# Fitting a nanobody to ferrous iron transport protein A

A binder at this site faces a mixed surface: β-strands bearing greasy side chains, charged residues close beside them, and exposed backbone groups. It has to cover the nonpolar patches without stranding polar groups away from water.

The target is ferrous iron transport protein A: MLKEVTTHTTRIRAISQLHRGDEIEARLSVGPAYDDVVIRRGQVQETAPGIGVVWIMDHASGMRKAINTDECSVWRVA

The starting binder is a 119-residue nanobody: QVQLQESGGGLVQAGGSLRLSCAASGISISGNILAWYRQTPGKQRERIAIILPDGRAFYVDSVKGRFTISRDDAKNTMYLQMNSLIPEDTAVYYCNLIDTRGVGLQFFWGRGTQVTVSS

Predicted starting complex, target first:
């Protein structure tokens, strides 16, 4: 189920800013006049900067999932 | 194999209406994000409407109030009701499904249907 964005978050524009253990959410834009929609929330397990991918343990499913930063925005939760 | 098939395109006079359908096979649309895009020659494809699994729908300004995206998960089909059509709506219309439940995101596209609005 898609959820509303978490408050007190920081946009991450480069994967080098992420570290194992960071809590993040991946968001999709649904239009300039609307809040983004959160498609994934999880804890960072590893990053692959060369291909633009962050691997997380997804909270909703309990499964390891990939976030491609070309497909969505990534936000670190404080 | 996943396939999305658009139908309902055609030639229509300005002020008229069309209803586009996008039937999915090989995947359930339930739980997935769906969208309509359109493309005119020489321009990049633009998303004009998006509908979430819970039924919330969002539109670009140029179609808001005239177009309505909807989903019928039981029929595995998405729709675009297009009212008050103007020549600027002439384009190839594509349906899109984003599956967010897998390891990564998967994007599926239809082949497109032509809509031509004459003055």
């Amino acid at each position: 189920m898609l959820k509303e964005v978490t408050t007190h978050t920081t946009r991450i524009r480069a994967i080098s800013q992420l570290h194992r253990g960071d809590e993040i959410e991946a968001r999709l834009s649904v239009g300039p006049a609307y809040d983004d929609v959160v498609i994934r929330r999880g804890q960072v397990q590893e990053t692959a900067p060369g291909i633009g991918v962050v691997w997380i343990m997804d909270h909703a499913s309990g499964m390891r999932k990939a976030i491609n930063t070309d497909e969505c925005s990534v936000w670190r939760v404080a | 194999q996943v396939q999305l098939q658009e139908s309902g395109g055609g030639l229509v006079q300005a002020g008229g209406s069309l209803r586009l359908s996008c039937a999915a096979s090989g995947i359930s649309i339930s739980g997935n994000i769906l969208a309509w895009y359109r493309q005119t020659p020489g321009k990049q494809r633009e998303r004009i409407a998006i509908i979430l699994p819970d039924g919330r729908a969002f539109y670009v300004d140029s179609v808001k109030g005239r177009f309505t995206i909807s989903r019928d998960d039981a029929k595995n089909t998405m729709y675009l009701q297009m009212n008050s059509l103007i020549p600027e709506d002439t384009a190839v219309y594509y349906c899109n499904l984003i599956d967010t439940r897998g390891v990564g995101l998967q994007f599926f596209w239809g082949r497109g249907t032509q809509v031509t609005v004459s003055s």

All structures and binding effects here are computed estimates that only experiments could confirm. Numbering runs sequentially along each chain rather than following an antibody scheme, and CDR1, CDR2 and CDR3 are the nanobody's binding loops. Each design is compared with the parent sequence, the best one so far, and edited residues always belong to the binder.

## F58Y + V103A + L105R

Q: Phe58 in CDR2 rests on target Val30 and Tyr34. In CDR3, Val103 touches target Trp55 and makes backbone hydrogen bonds to Arg40 and Ala66, while Leu105 meets target Ile39 and Glu71. After these edits, does predicted binding go down?

A: Yes, sharply, and no reliable bound structure emerges. Shrinking one nonpolar contact and charging another may be costly, but the three edits cannot be separated.

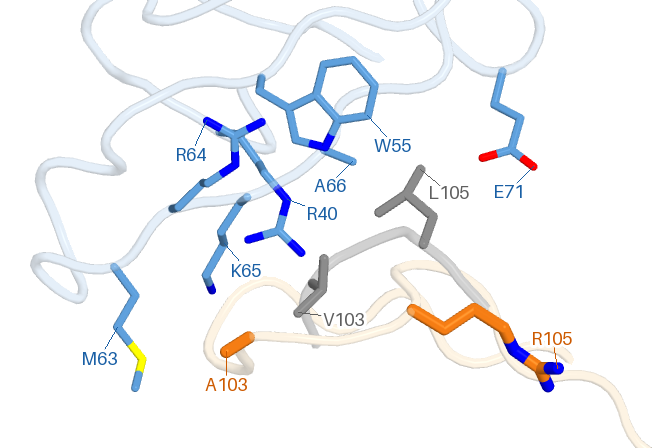
V103A and L105R near target Arg40, Trp55, Ala66 and Glu71, with old side chains gray, new ones orange and target residues blue. Throughout, dashed lines are the polar contacts of just the one model drawn; only those that persist from model to model count as bonds in the text.

## V103F

Q: Val103 lies against target Trp55, its backbone bonded to Arg40 and Ala66. Judge V103F: does predicted binding drop?

A: No, it holds steady. Phenylalanine keeps those interactions and adds packing on target Arg64, Lys65 and Ala66. There seems to be room for a ring but no clear reward, so valine stays.

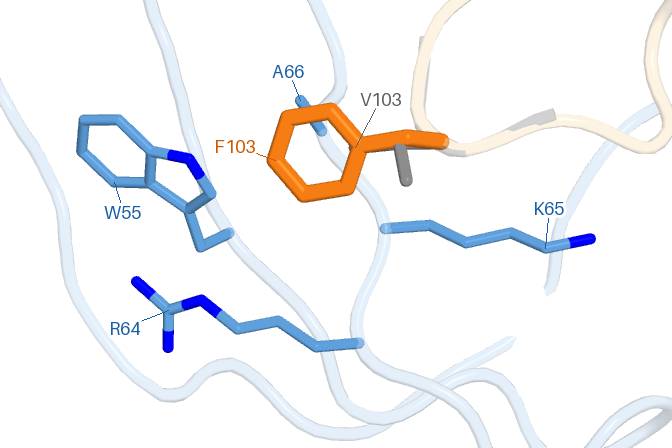
V103F beside target Trp55, Arg64, Lys65 and Ala66.

## R56Y

Q: Arg56 in CDR2 only grazes target Leu2. What does R56Y do to the modelled interaction?

A: It loosens it greatly, leaving no dependable pose. So faint a contact does not explain the loss, and the parent sequence is kept.

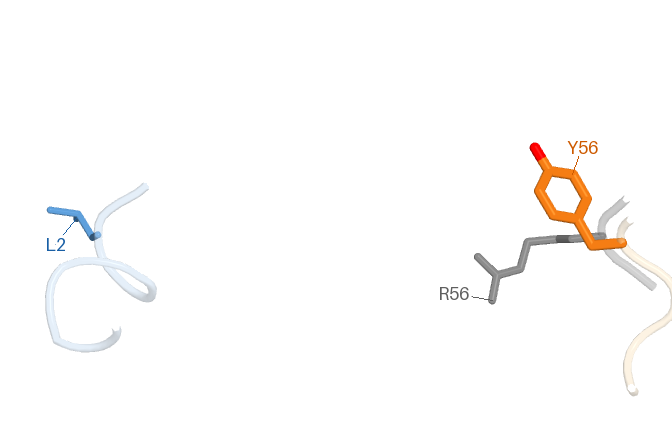
R56Y near target Leu2.

## I50W + F58D + L105V

Q: In CDR2, Ile50 and Phe58 both cover target Val30, and Phe58 also meets Tyr34. Leu105 touches target Ile39 and Glu71. Do these edits make the predicted association less stable?

A: Yes, far less, and the binder cannot be placed with confidence. Tryptophan may crowd the target's Val30 patch while aspartate puts a charge against it, though the shorter residue at 105 could also contribute.

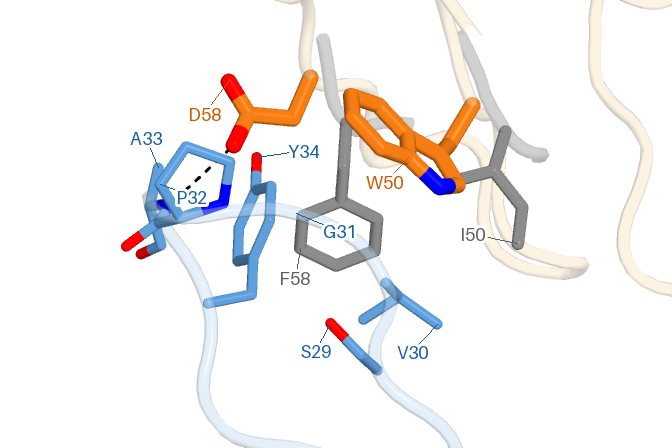
F58D and I50W beside the target stretch from Ser29 to Tyr34.

## I50V + F107V

Q: Ile50 contacts target Val30, and Phe107 in CDR3 lies against target Glu71. Which way does predicted affinity move when both become valine?

A: Downward. Each valine hardly reaches its partner. The binder's Ile98 picks up target Leu28, and its Leu105 trades target Glu71 for Arg40, but this apparently cannot make up for the thinner packing.

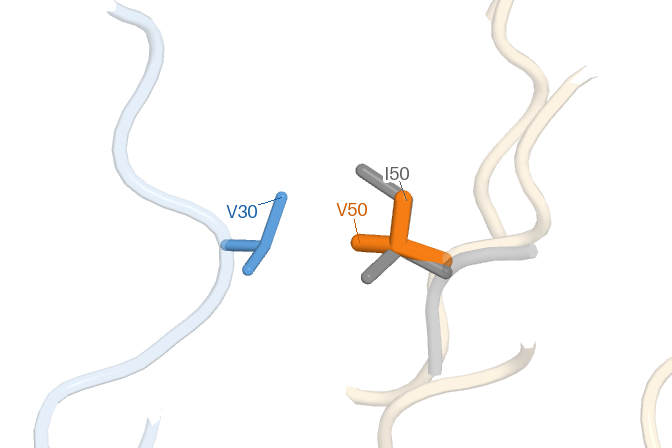
I50V next to target Val30.

## G102A + F107L

Q: Gly102 in CDR3 makes a backbone hydrogen bond to target Arg40, and Phe107 touches target Glu71. Is predicted binding lower or higher after these edits?

A: Lower. Both contacts survive, while the binder's Leu105 shifts from target Glu71 to Arg40 and its Ile33 gains target Leu28. Losing the ring at 107 is a possible cause, but the contacts do not settle it.

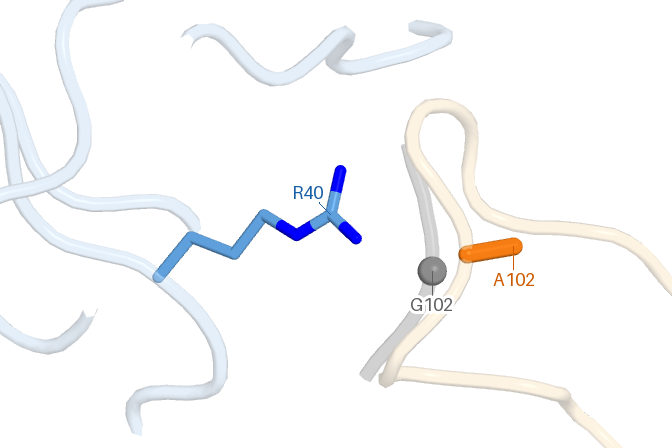
G102A beside target Arg40.

## I33N

Q: Ile33 in CDR1 leans on target Leu2. After I33N, does predicted binding go down?

A: Yes. Asparagine finds no lasting partner and the binder shifts. Its Phe58 and Lys64 both lose target Tyr34, and its Leu105 loses target Glu71. A short polar side chain probably cannot brace the binder against this nonpolar surface, so Ile33 is kept.

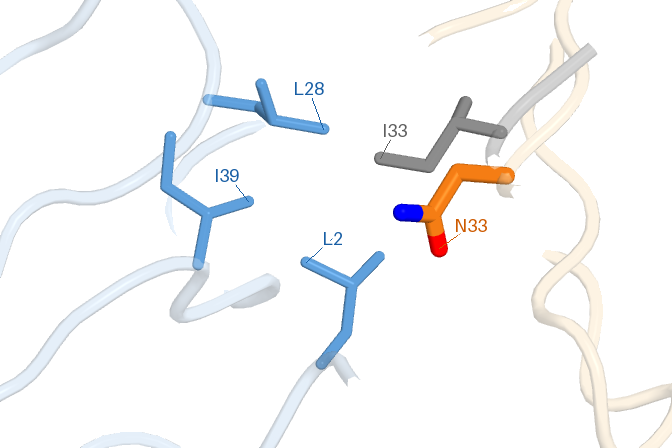
I33N near target Leu2, Leu28 and Ile39.

## F107W

Q: Phe107 sits against target Glu71. Judge F107W: does predicted binding drop?

A: No, it climbs. Tryptophan keeps the packing and adds a hydrogen bond to target Glu71. Its indole NH can donate to a carboxylate, which phenylalanine's ring cannot, and that likely explains the gain. This design becomes the parent sequence.

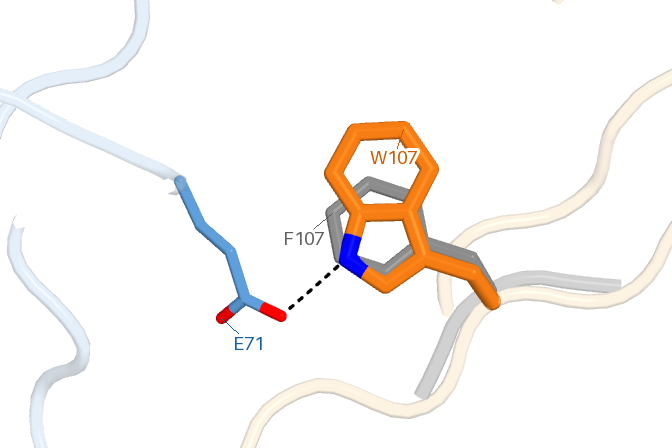
F107W beside target Glu71.

## F58V + G102L + G104F

Q: Phe58 covers target Val30 and Tyr34, the Gly102 backbone bonds to target Arg40, and Gly104 in CDR3 just brushes target Arg40 and Ala66. What do these edits do to the modelled interaction?

A: They tighten it, and all three carry forward. Phe104 settles on target Val53, Trp55 and Ala66. Val58 keeps only target Val30, and Leu102 preserves the backbone bond.

Elsewhere, the binder's Arg47 and Trp107 reach target Leu28, and its Thr100 backbone bonds to target Lys65. The binder's Lys64 loses target Tyr34, and its Leu105 loses target Glu71. Covering a nonpolar patch that glycine left bare is an appealing explanation, although G104F is not tested alone.

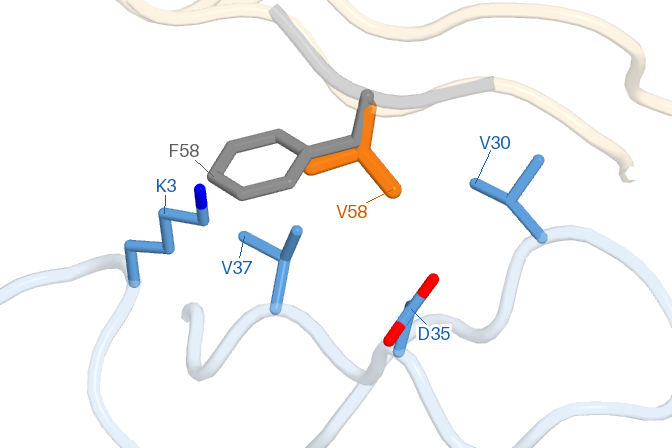
F58V near target Val30, Asp35 and Val37, with the old binder laid onto the new pose.

## Y59R

Q: Tyr59 in CDR2 makes only glancing contact with target Val30. Does Y59R make the predicted association less stable?

A: No, stability is about the same. Arginine is just as peripheral, which suggests that this side chain does little at the interface. Tyr59 remains.

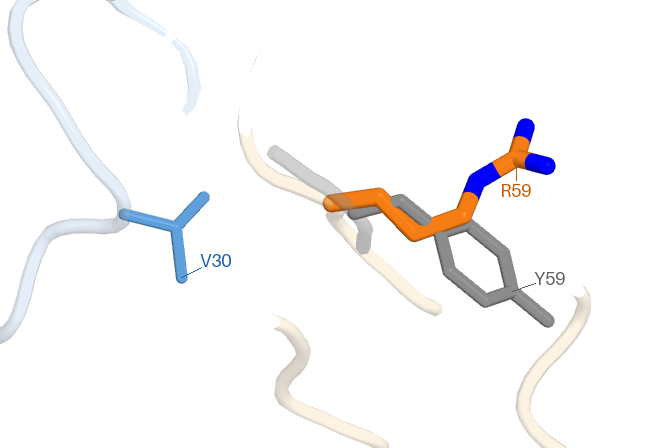
Y59R near target Val30.

## I50T + F104N + L105F

Q: Ile50 now touches target Leu28, Val30 and Val37. Phe104 covers target Val53, Trp55 and Ala66, and Leu105 meets target Ile39 and Arg40. Which way does predicted affinity move?

A: Steeply downward, with no trustworthy pose. Threonine and asparagine bring polar groups to two greasy patches, where shedding water would be expensive. The added bulk at 105 may also play a part.

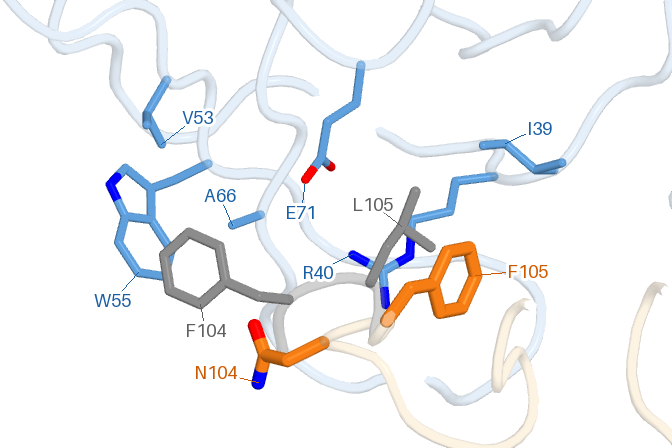
L105F and F104N near target Ile39, Arg40, Val53 and Trp55, with the variant laid onto the earlier design's pose.

## R56I + T100I + W107F

Q: Arg56 skims target Lys3. Thr100 in CDR3 makes backbone hydrogen bonds to target Arg40 and Lys65, and Trp107 touches target Leu28 and bonds to Glu71. Is predicted binding lower or higher after these edits?

A: Lower. Ile56 has no steady partner, Ile100 loses the bond to target Lys65, and Phe107 keeps only its packing on target Glu71. Undoing the helpful tryptophan edit probably accounts for part of the decline.

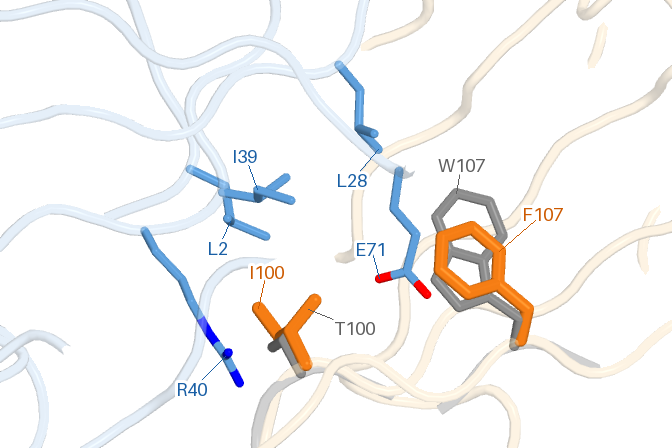
T100I and W107F near target Leu28, Ile39, Arg40 and Glu71.

## V58F + T100I + W107F

Q: Val58 touches target Val30, Thr100 bonds to target Arg40 and Lys65, and Trp107 engages target Leu28 and Glu71. After these edits, does predicted binding go down?

A: Yes, by a wide margin. Phe58 reaches target Val37 as well as Val30, but Ile100 again loses target Lys65, and Phe107 scarcely meets target Glu71. The previous design shares two of these edits and suffers less, hinting that a ring at 58 fits this parent poorly, though the designs also differ at 56.

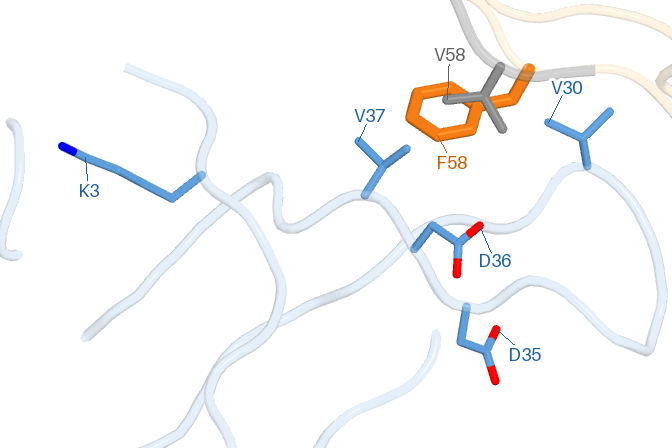
V58F near target Val30, Asp35, Asp36 and Val37.

## I33Y + L102Y

Q: Ile33 now rests on target Ile39, and Leu102 bonds to target Arg40 through its backbone. Judge the double tyrosine design: does predicted binding drop?

A: No, it climbs, giving a new parent sequence. Tyr33 spans target Val37 and Ile39 and hydrogen-bonds to the backbone of Val38, while Tyr102 simply keeps the existing bond. The binder's Val58 gains target Val37, and its Ile98 and Thr100 gain target Ile39.

A ring tipped with a hydroxyl suits a strand offering both greasy side chains and free backbone groups. Tyr33 is therefore the likelier contributor, though neither edit is isolated.

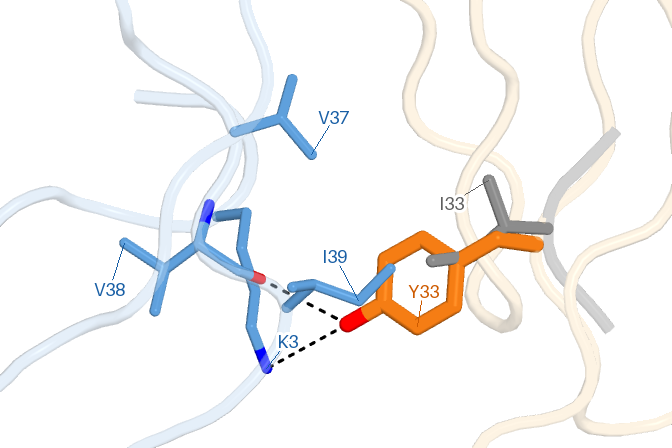
I33Y beside target Val37, Val38 and Ile39.

## A57P

Q: Ala57 in CDR2 has no persistent contact with the target. What does A57P do to the modelled interaction?

A: Nothing notable. Proline finds no partner either, and the loop seems to tolerate its rigidity. The parent sequence keeps alanine.

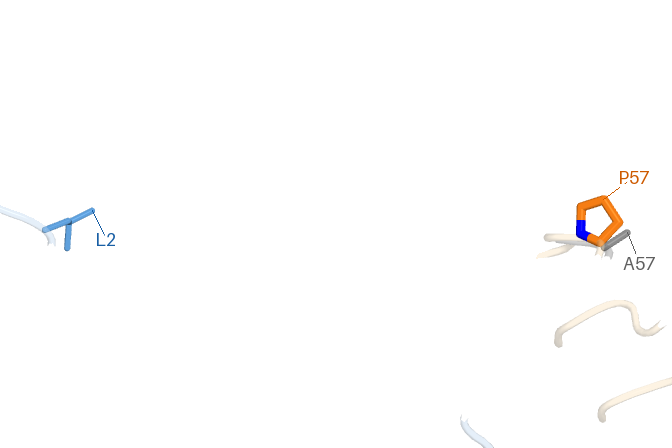
A57P and target Leu2.

## F104P

Q: Phe104 lies across target Val53, Trp55 and Ala66. Does F104P make the predicted association less stable?

A: Yes, much less, and no credible complex forms. Proline removes the aromatic cover, but the starting design finds a pose with only glycine here. Proline's constrained backbone may therefore also distort the neighbouring CDR3 hydrogen bonds.

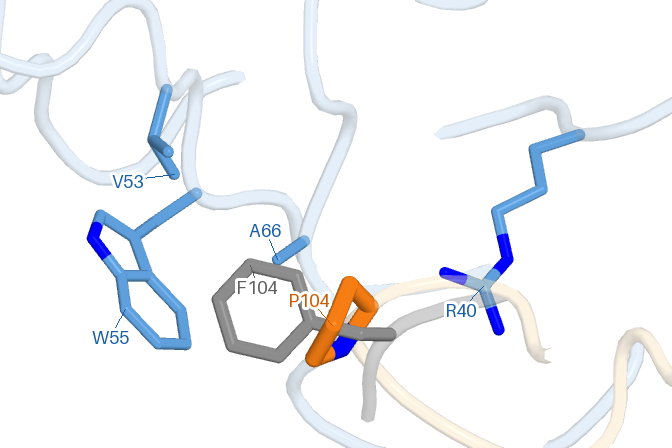
F104P near target Arg40, Val53, Trp55 and Ala66, with the variant laid onto the earlier design's pose.

## Y33F + I98R + F104V

Q: Tyr33 covers target Val37 and Ile39 and bonds to the Val38 backbone. Ile98 in CDR3 touches target Ile39, and Phe104 covers target Val53, Trp55 and Ala66. Which way does predicted affinity move?

A: Far downward, and the binding geometry becomes uncertain. The edits remove a hydroxyl, place a charge beside target Ile39 and shrink the residue at 104. Any of these could contribute.

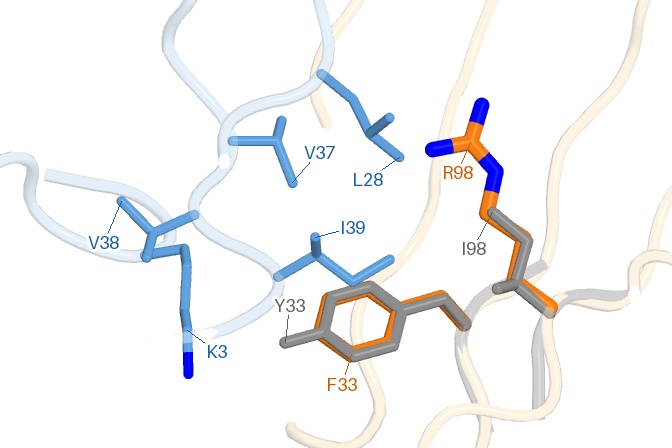
Y33F and I98R near target Leu28, Val37, Val38 and Ile39, with the variant laid onto the earlier design's pose.

## V58I + Y59F

Q: Val58 contacts target Val30 and Val37, while Tyr59 only brushes target Val30. Is predicted binding lower or higher after these edits?

A: Neither; it is essentially the same. Ile58 meets the same two valines and Phe59 stays marginal, so these conservative swaps seem to preserve the fit. Neither is carried forward.

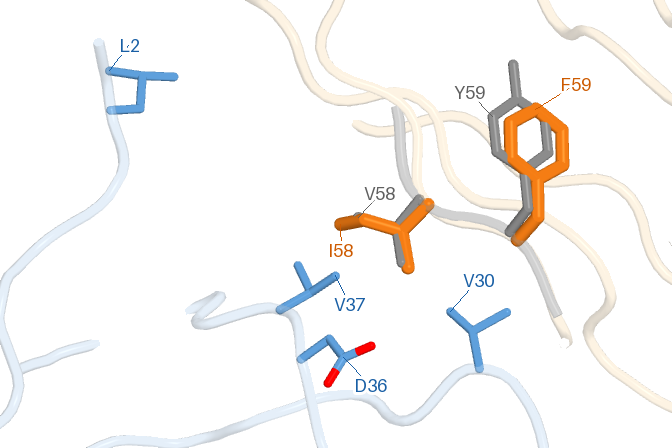
V58I and Y59F near target Val30 and Val37.

## Y33R + V58Y + L105I

Q: Tyr33 engages target Val37, Val38 and Ile39. Val58 touches target Val30 and Val37, and Leu105 meets target Ile39 and Arg40. After these edits, does predicted binding go down?

A: Yes. Arg33 keeps the backbone bond and target Ile39 but loses Val37. Tyr58 adds target Asp35, and Ile105 keeps leucine's partners. The binder's Ile98 and Thr100 slip off target Ile39, and its Phe104 off target Val53. Keeping the hydrogen bond appears insufficient when the surrounding packing thins.

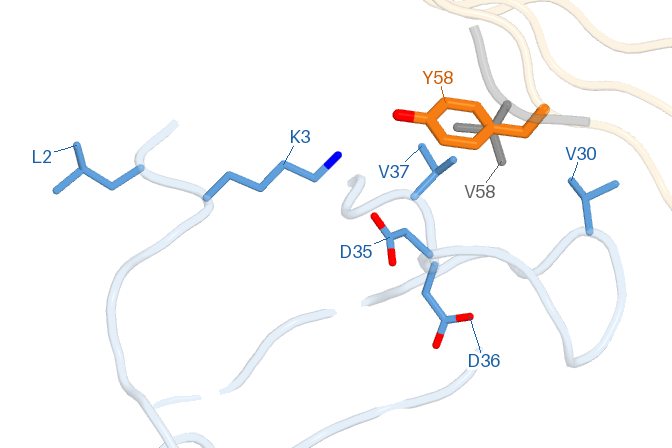
V58Y near target Val30, Asp35, Asp36 and Val37.

## The resulting nanobody

The best design overall carries I33Y + F58V + G102Y + G104F + F107W, with position 102 changed by way of leucine. It is predicted to bind far better than the starting nanobody, through a confidently modelled interface.

Its sequence is: QVQLQESGGGLVQAGGSLRLSCAASGISISGNYLAWYRQTPGKQRERIAIILPDGRAVYVDSVKGRFTISRDDAKNTMYLQMNSLIPEDTAVYYCNLIDTRYVFLQWFWGRGTQVTVSS

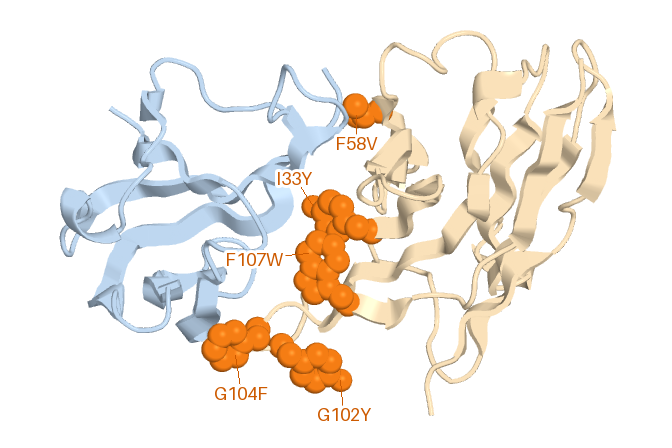
The whole final complex, with the target pale blue, the binder pale orange and side chains that differ from the start as orange spheres.

## What this target wants

The predictions favor nonpolar cover over the target's strands, secured by well-placed hydrogen bonds. Target Leu28, Val30 and Val37 are covered by the binder's Ile50, helped by Leu52, Val60 and a compact valine or isoleucine at 58. Framework Arg47 adds a bond to the target's Ser29 backbone. The binder's Ile98 and Leu105 rest on target Ile39, and its Phe104 covers target Val53, Trp55 and Ala66.

Where a polar partner adjoins a greasy patch, the predictions favor an aromatic residue that can also hydrogen-bond: Tyr33 for the target's Val38 backbone, and Trp107 for target Glu71. Only the tryptophan's benefit is shown by a single edit.

Binder positions 100, 102 and 103 hold target Arg40, Lys65 and Ala66 through their backbone, and several side chains at 102 and 103 preserve those bonds. Positions 57 and 59 look tolerant.

The single edits to avoid are asparagine at 33, proline at 104 and tyrosine at 56, the last a reminder that a marginal contact is not always free to change. Combined edits also argue, less firmly, against polar or charged residues at 50, 58, 98, 104 and 105, and against small side chains at 107.